Substitutions in a minibinder against a Geodermatophilaceae metal-binding protein

The target was a metal-binding protein from Geodermatophilaceae: MSRRPVPGGDAGGPLVALCVGHRCAALRRLAGTADGVDQLAEAVRHTTGAVLVTADCLGRCDRAALAGLAHRSPGTGRPGPALWVSEVQTPERTAGLVAWVNAGGPGVAGTATDLPECLRAAVAGVGPPLRPA

The starting design was a minibinder of 94 residues: QTVRVRAKNAKIKKVKKTKKDGVEIVDKEVEVPDDEDLEIVIPTENNKPAVIKVPPNFPDGQSFEVYFPPSRRVFVTVIRDGNTRTFRIRVRLQ

In silico complex, binder last:
């Protein structure tokens, strides 16, 4: 028999892909957010079901620093459609990413409805299940 | 280029690699201390690895799937055994 939401088996949560290569790191240093990757990793550590993916390049270096935001479905762990957010190195957007993760990654199923405003303004596209382009 | 697992004080308990018809499957069993992230290093296009960080609070018995660059599909299944802090990791590279 099916039941209501699972008490101890919920695997859902935010998945964040983040560029950390030379260009992205340089942009963070210039923006004063060099520790932003560590801050985001800490937010992921405190958020149940969260996963962080880092890569030197996510395929859109002209939009750096780039982040991909998705939500993993409870039960399957499969990511939904990804929202790609450009220029996330700024202090405001770095803080916005951390806040979004801490909130459990709400509303990313192909929409920007629950993203902090600074992130919503920087959405560069919606893509298939999260993957570097 | 190989799939690697990183954690400062991890103990690798089991490793199995198979390759058939262009599909490579890497299975690893790793014990990781409570307070450490498990890092899985995945080769991607152009010899630039991606890193998946699985924090210690990842739910027991759960898995996730991650896709990497369009020209290469990577599926990662991670199952955490909470009693032993053991992760069973399967990476499928196509």

The site centered on the target strand running from Val51 to Ala55. The binder's fifth strand paired with it through backbone hydrogen bonds, from binder Val51 to target Thr54 and from binder Lys53 to target Leu52. The binder's next loop lay against the target helix at Val44 and Arg45, and its sixth strand reached target Arg72 and Arg78. All structures and outcomes described here were computed, and remain predictions that no measurement has verified.

The first variant combined Ile52 to Asn with Lys53 to Val in the fifth strand, where the original residues rested on target Val53 and Leu52, respectively. The predicted verdict was strongly detrimental, and no reliable binding arrangement emerged. A polar amide probably suited Val53 poorly, although the two substitutions could not be judged separately.

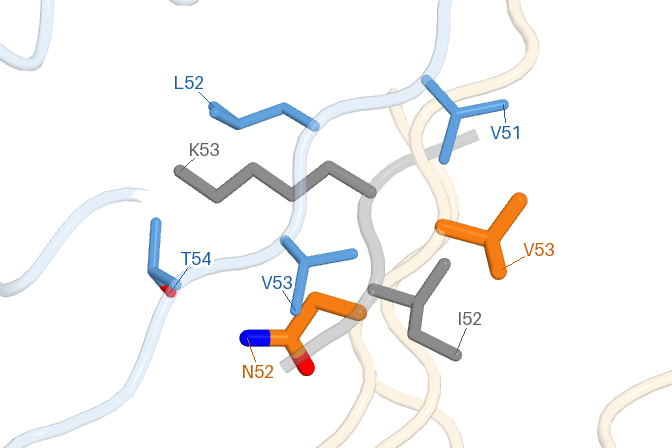
Ile52 to Asn and Lys53 to Val are overlaid on the earlier pose near target Leu52 and Val53, with old side chains gray, new ones orange and target residues blue. Throughout, dashed lines are the polar contacts of just the one model drawn; the text counts only contacts that most of the models share.

Ile52 to Arg changed only the residue lying against target Val53. It was flagged as probably binding far more loosely than the working design, still the starting sequence, and it could not be placed with confidence. The likely cost was putting a long, charged side chain where two aliphatic groups had met.

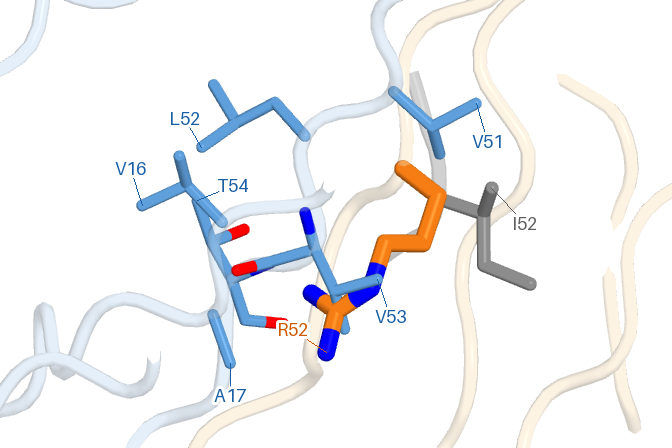
Ile52 to Arg is overlaid on the earlier pose near target Val16, Ala17 and Val53.

Ala50 to Glu altered a fifth-strand residue that only grazed target Thr54 and Ala55. In the prediction it looked like a much worse binder than the working design, with no dependable pose. Light contact need not mean spare room, and glutamate may have crowded the paired strands.

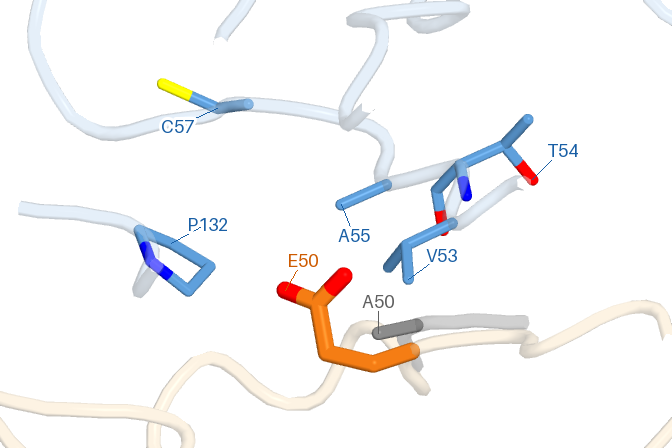
Ala50 to Glu is superimposed on the earlier pose beside target Thr54, Ala55 and Cys57.

Pro49 to Ala came together with Ile52 to Thr. In the fifth strand, the proline had brushed target Thr54 and Ala55, while the isoleucine covered Val53. For this pair the computed verdict was highly unfavorable, and the binder's position was uncertain. Threonine keeps isoleucine's branching but is smaller and more polar, so lost hydrophobic contact was plausible, though the alanine may have contributed.

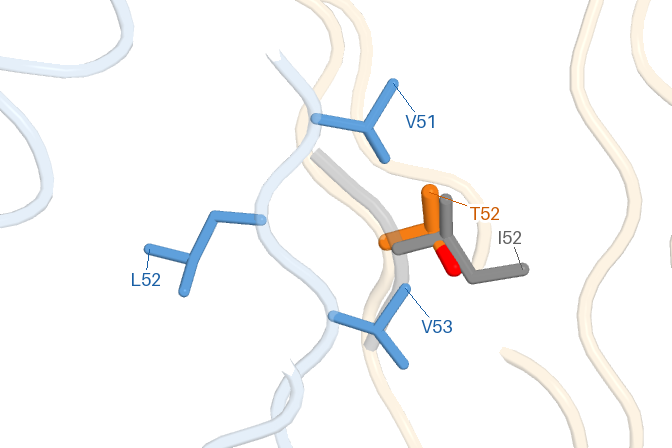
Ile52 to Thr is shown with target Val51, Leu52 and Val53.

Lys53 to Val was paired with Pro56 to Glu. The lysine lay along target Leu52, and the loop proline leaned on target Arg45. With both made, binding was likely to be poorer than for the working design. No trustworthy complex showed whether glutamate could reach the arginine. Shortening the strand side chain or loosening the loop could each have been responsible.

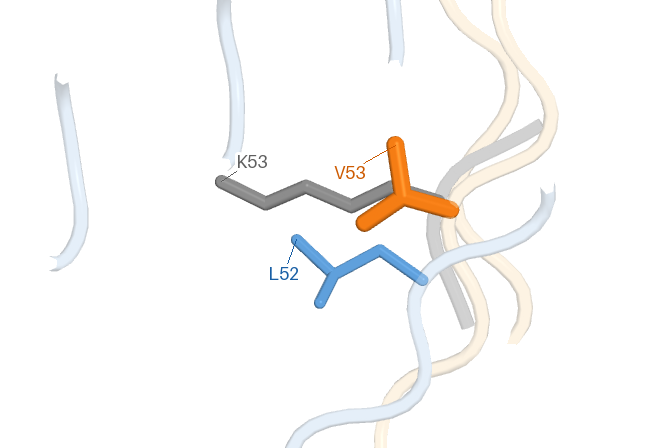
Lys53 to Val is shown beside target Leu52.

Another variant joined Lys48 to Tyr with Asn57 to Tyr. The fifth-strand lysine sat against target Asp56, and the loop asparagine hydrogen-bonded to the backbone of target Arg45. As a result of these substitutions, much predicted affinity was lost, along with any clear pose. Removing a positive charge beside an aspartate may have hurt, as may replacing a compact hydrogen-bonding group with a bulky ring.

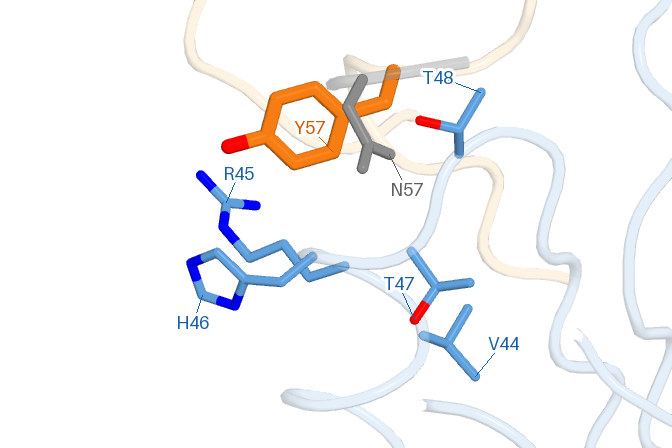
Asn57 to Tyr appears with the target stretch from Val44 to Thr48.

Pro55 to Asp and Glu65 to Ser replaced a loop proline resting on target Val44 and Arg45 and a sixth-strand glutamate salt-bridged to target Arg78. The modelled effect was detrimental, and the new contacts could not be established. Serine cannot form that salt bridge, and aspartate offers valine little nonpolar surface, so either could have mattered.

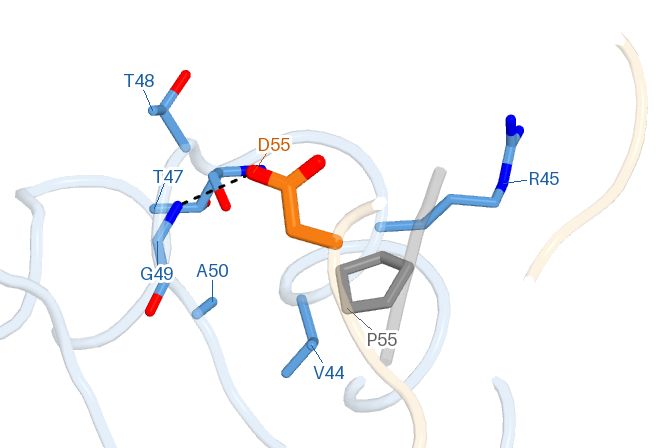
Pro55 to Asp is shown near target Val44, Arg45 and Thr47.

Phe58 to Ile was combined with Tyr67 to Asn. The loop phenylalanine nestled against target Gly49, Val51 and Arg72, and the sixth-strand tyrosine lay on target Arg131. This variant registered as probably far weaker than the working design and had no convincing placement. Aromatic rings pack well against arginine, and giving up both such pairings perhaps explained the loss.

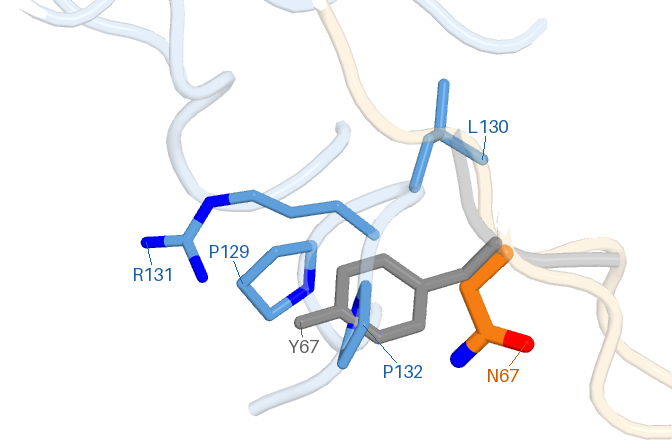
Tyr67 to Asn appears beside target Leu130, Arg131 and Pro132.

Phe58 to His, on its own, changed the ring facing target Gly49, Val51 and Arg72. It looked like a worse binder than the working design in the prediction, and its pose was unresolved. Aromatic character alone was apparently insufficient, since histidine is smaller and more polar than phenylalanine.

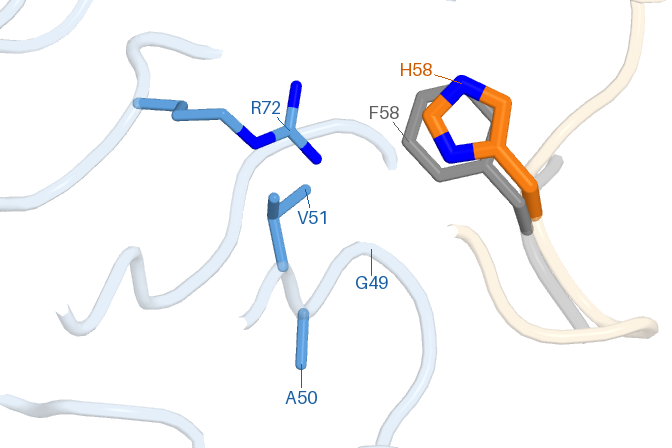
Phe58 to His is shown among target Gly49, Val51 and Arg72.

Ala50 to Gln returned to the small residue skimming target Thr54 and Ala55. Here the predicted binding verdict was very unfavorable, without a well-defined complex. Glutamine is about the size of glutamate but neutral, so the two results together pointed to bulk or polarity more than to negative charge.

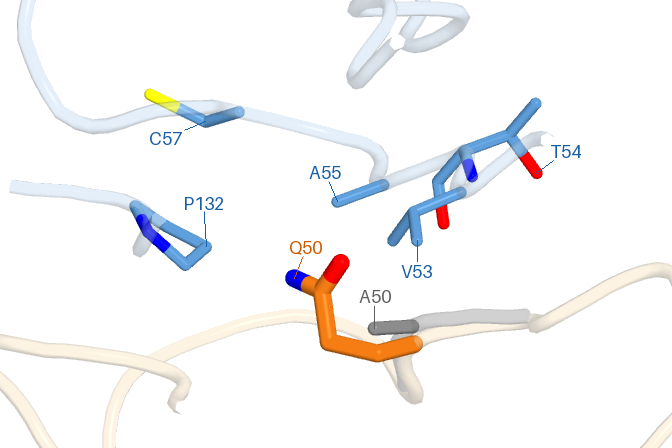
Ala50 to Gln is overlaid on the earlier pose near target Thr54, Ala55 and Cys57.

Phe58 to Leu and Tyr67 to Pro again replaced the rings that met target Gly49, Val51 and Arg72 and, for the tyrosine, Arg131. With these in place, binding was expected to be poorer, and no firm pose was found. Leucine is hydrophobic but lacks a flat face, while proline removes a backbone hydrogen-bond donor and can distort a strand. Either might have counted.

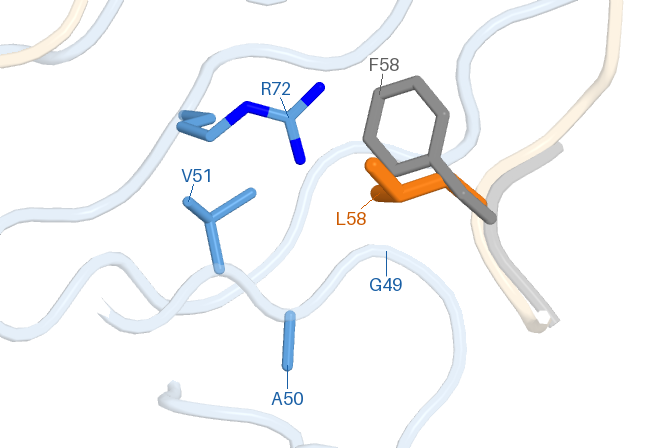
Phe58 to Leu appears with target Gly49, Val51 and Arg72.

Lys48 to Arg and Lys53 to Phe changed the fifth-strand lysines that contacted target Asp56 and Leu52, respectively. As a result, predicted affinity was gained, and this variant became the working design. Binder Arg48 stayed against Asp56, and binder Phe53 kept both the backbone hydrogen bond and the packing with Leu52. Elsewhere, binder Gln62 lost its hydrogen bond to the backbone of target Gly9. The phenyl ring plausibly gave the leucine a better hydrophobic partner while arginine preserved the charge near the aspartate, but neither substitution was tested alone.

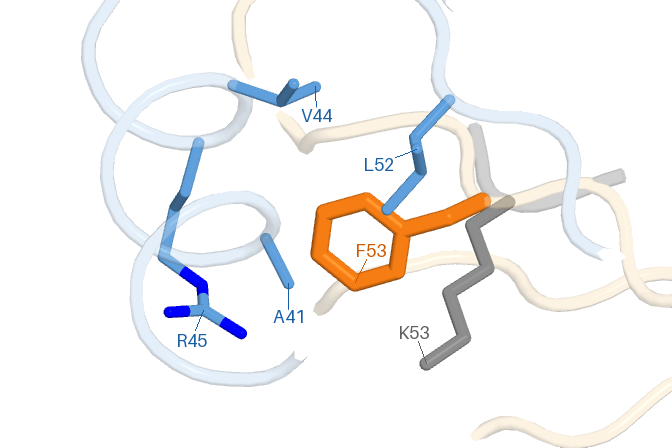
Lys53 to Phe is shown with target Ala41, Val44, Arg45 and Leu52.

On that background came Pro59 to His and Val66 to Ile. The loop proline sat on target Thr48 and Gly49, while the sixth-strand valine now only just reached target Val53 and Leu130. The computed verdict was strongly detrimental. Binder Ile66 did settle onto Val53, and the backbone of binder Ser63 gained a hydrogen bond to target Asp10. However, His59 kept only a glancing contact with Thr48, and binder Glu65 no longer packed against target Arg78. These losses seemingly outweighed the gains.

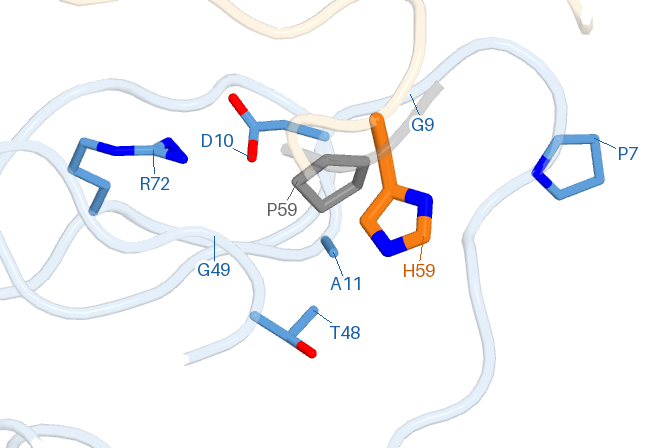
Pro59 to His appears near target Asp10, Thr48, Gly49 and Arg72.

Phe58 to His was then tried with Tyr67 to Glu, replacing the ring against target Gly49, Val51 and Arg72 and the ring against target Arg131. The pair was flagged as probably binding much more loosely than the working design, and it could not be positioned reliably. Histidine had already been unfavorable alone in the starting design, and any attraction between glutamate and Arg131 apparently did not compensate.

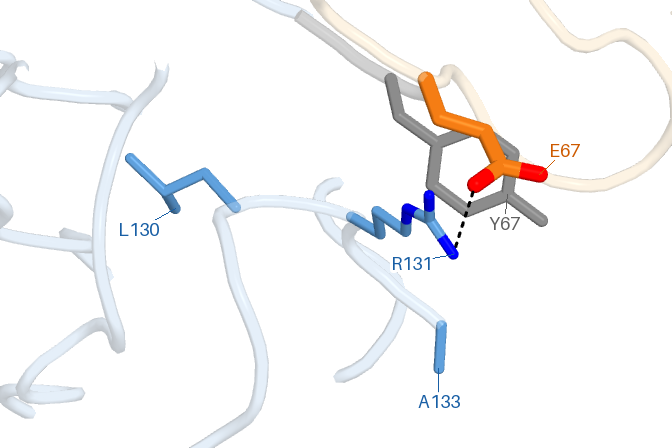
Tyr67 to Glu is shown beside target Leu130, Arg131 and Ala133.

Arg73 to Leu altered a seventh-strand residue in faint contact with Ala133, the target's last residue. As modelled, it looked like a far worse binder than the working design and lacked a credible pose. So marginal a contact did not explain so large an effect.

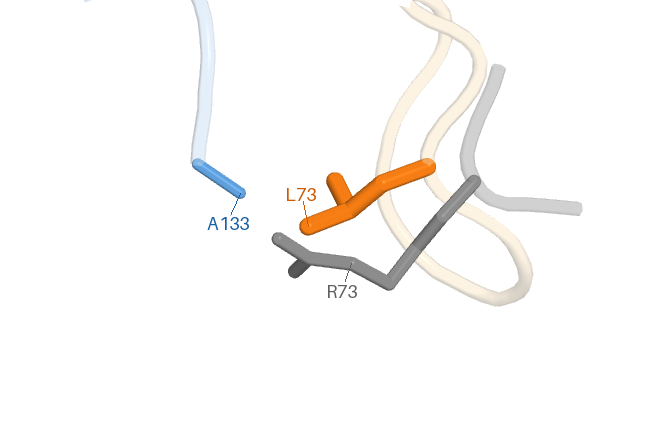
Arg73 to Leu is superimposed on the earlier pose near target Ala133.

Pro49 to Glu changed a fifth-strand residue that, in the working design, only brushed target Thr54. For this substitution the predicted verdict was favorable, and it was carried forward. Glu49 lightly touched target Thr54, Ala55 and Asp56, and binder Val66 regained its packing against target Val53. The glutamate's own contacts explained little, so removing proline may have let the strand sit more regularly. Alanine here had been tried only alongside Ile52 to Thr, which could have masked such a benefit.

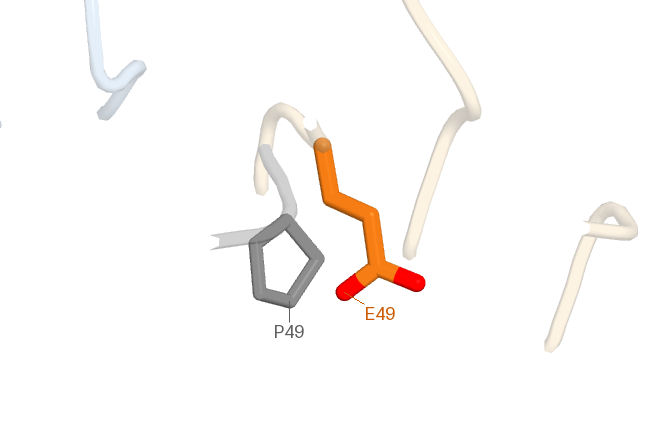
Pro49 to Glu is shown with no target residue near enough to be drawn.

Ile79 to Thr replaced a seventh-strand residue that had no persistent contact with the target. With it made, binding was likely to be far poorer than for the working design. Threonine made no lasting contact either, so the interface offered no explanation. The isoleucine may have supported the binder's own fold.

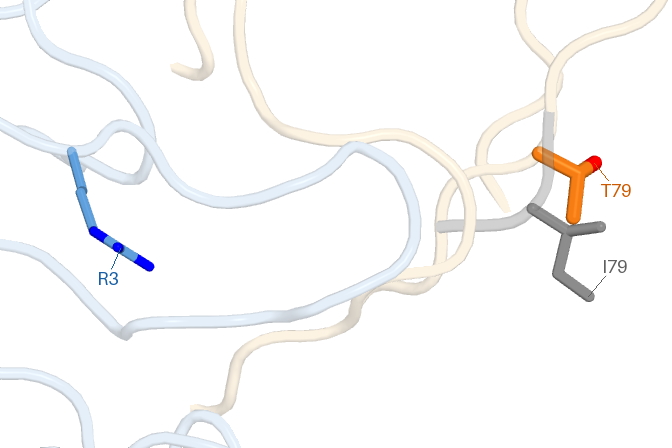
Ile79 to Thr appears with target Arg3.

The best design overall carried Lys48 to Arg, Pro49 to Glu and Lys53 to Phe, and it was predicted to bind far better than the start, with a confidently modelled interface. Its sequence was: QTVRVRAKNAKIKKVKKTKKDGVEIVDKEVEVPDDEDLEIVIPTENNREAVIFVPPNFPDGQSFEVYFPPSRRVFVTVIRDGNTRTFRIRVRLQ

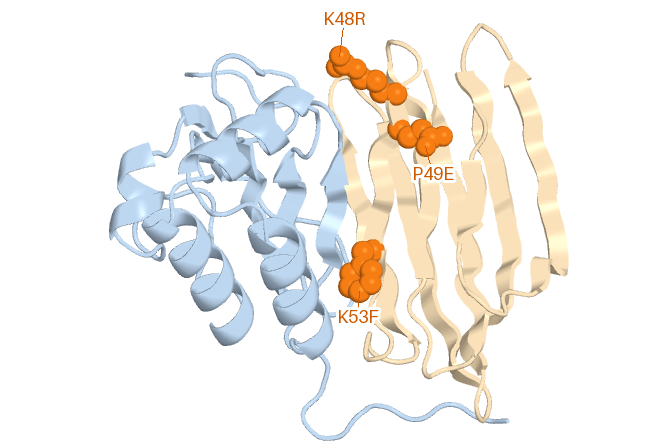
The whole final complex is shown with the target pale blue, the binder pale orange and the side chains that differ from the start as orange spheres.

Taken together, the predictions favored a binder that paired its backbone with target Leu52 and Thr54 and covered the surrounding surface with hydrophobic side chains. In the final complex, binder Ile52, Val66 and Phe68 gathered on target Val53, and binder Phe58 and Phe64 lay against target Val51 and Arg72. Binder Phe53 spanned target Leu52, Val44 and Arg45, and was favored jointly with arginine at position 48, beside target Asp56. Glutamate was preferred to proline at binder position 49. Around this center, the best design kept Pro55 against the target helix, Pro59 on target Thr48 and Gly49, and Tyr67 now on target Pro128. Target Arg45 was held by a salt bridge from binder Asp37 and a hydrogen bond from binder Asn57 to its backbone.

The predictions disfavored polar or charged residues at binder position 52, long polar replacements for Ala50, and every tested alternative to Phe58. Changes to the loop prolines, Asn57 and Tyr67 also fared poorly, though only combinations were tried. They further favored keeping binder Arg73 and Ile79, despite how little either touched the target.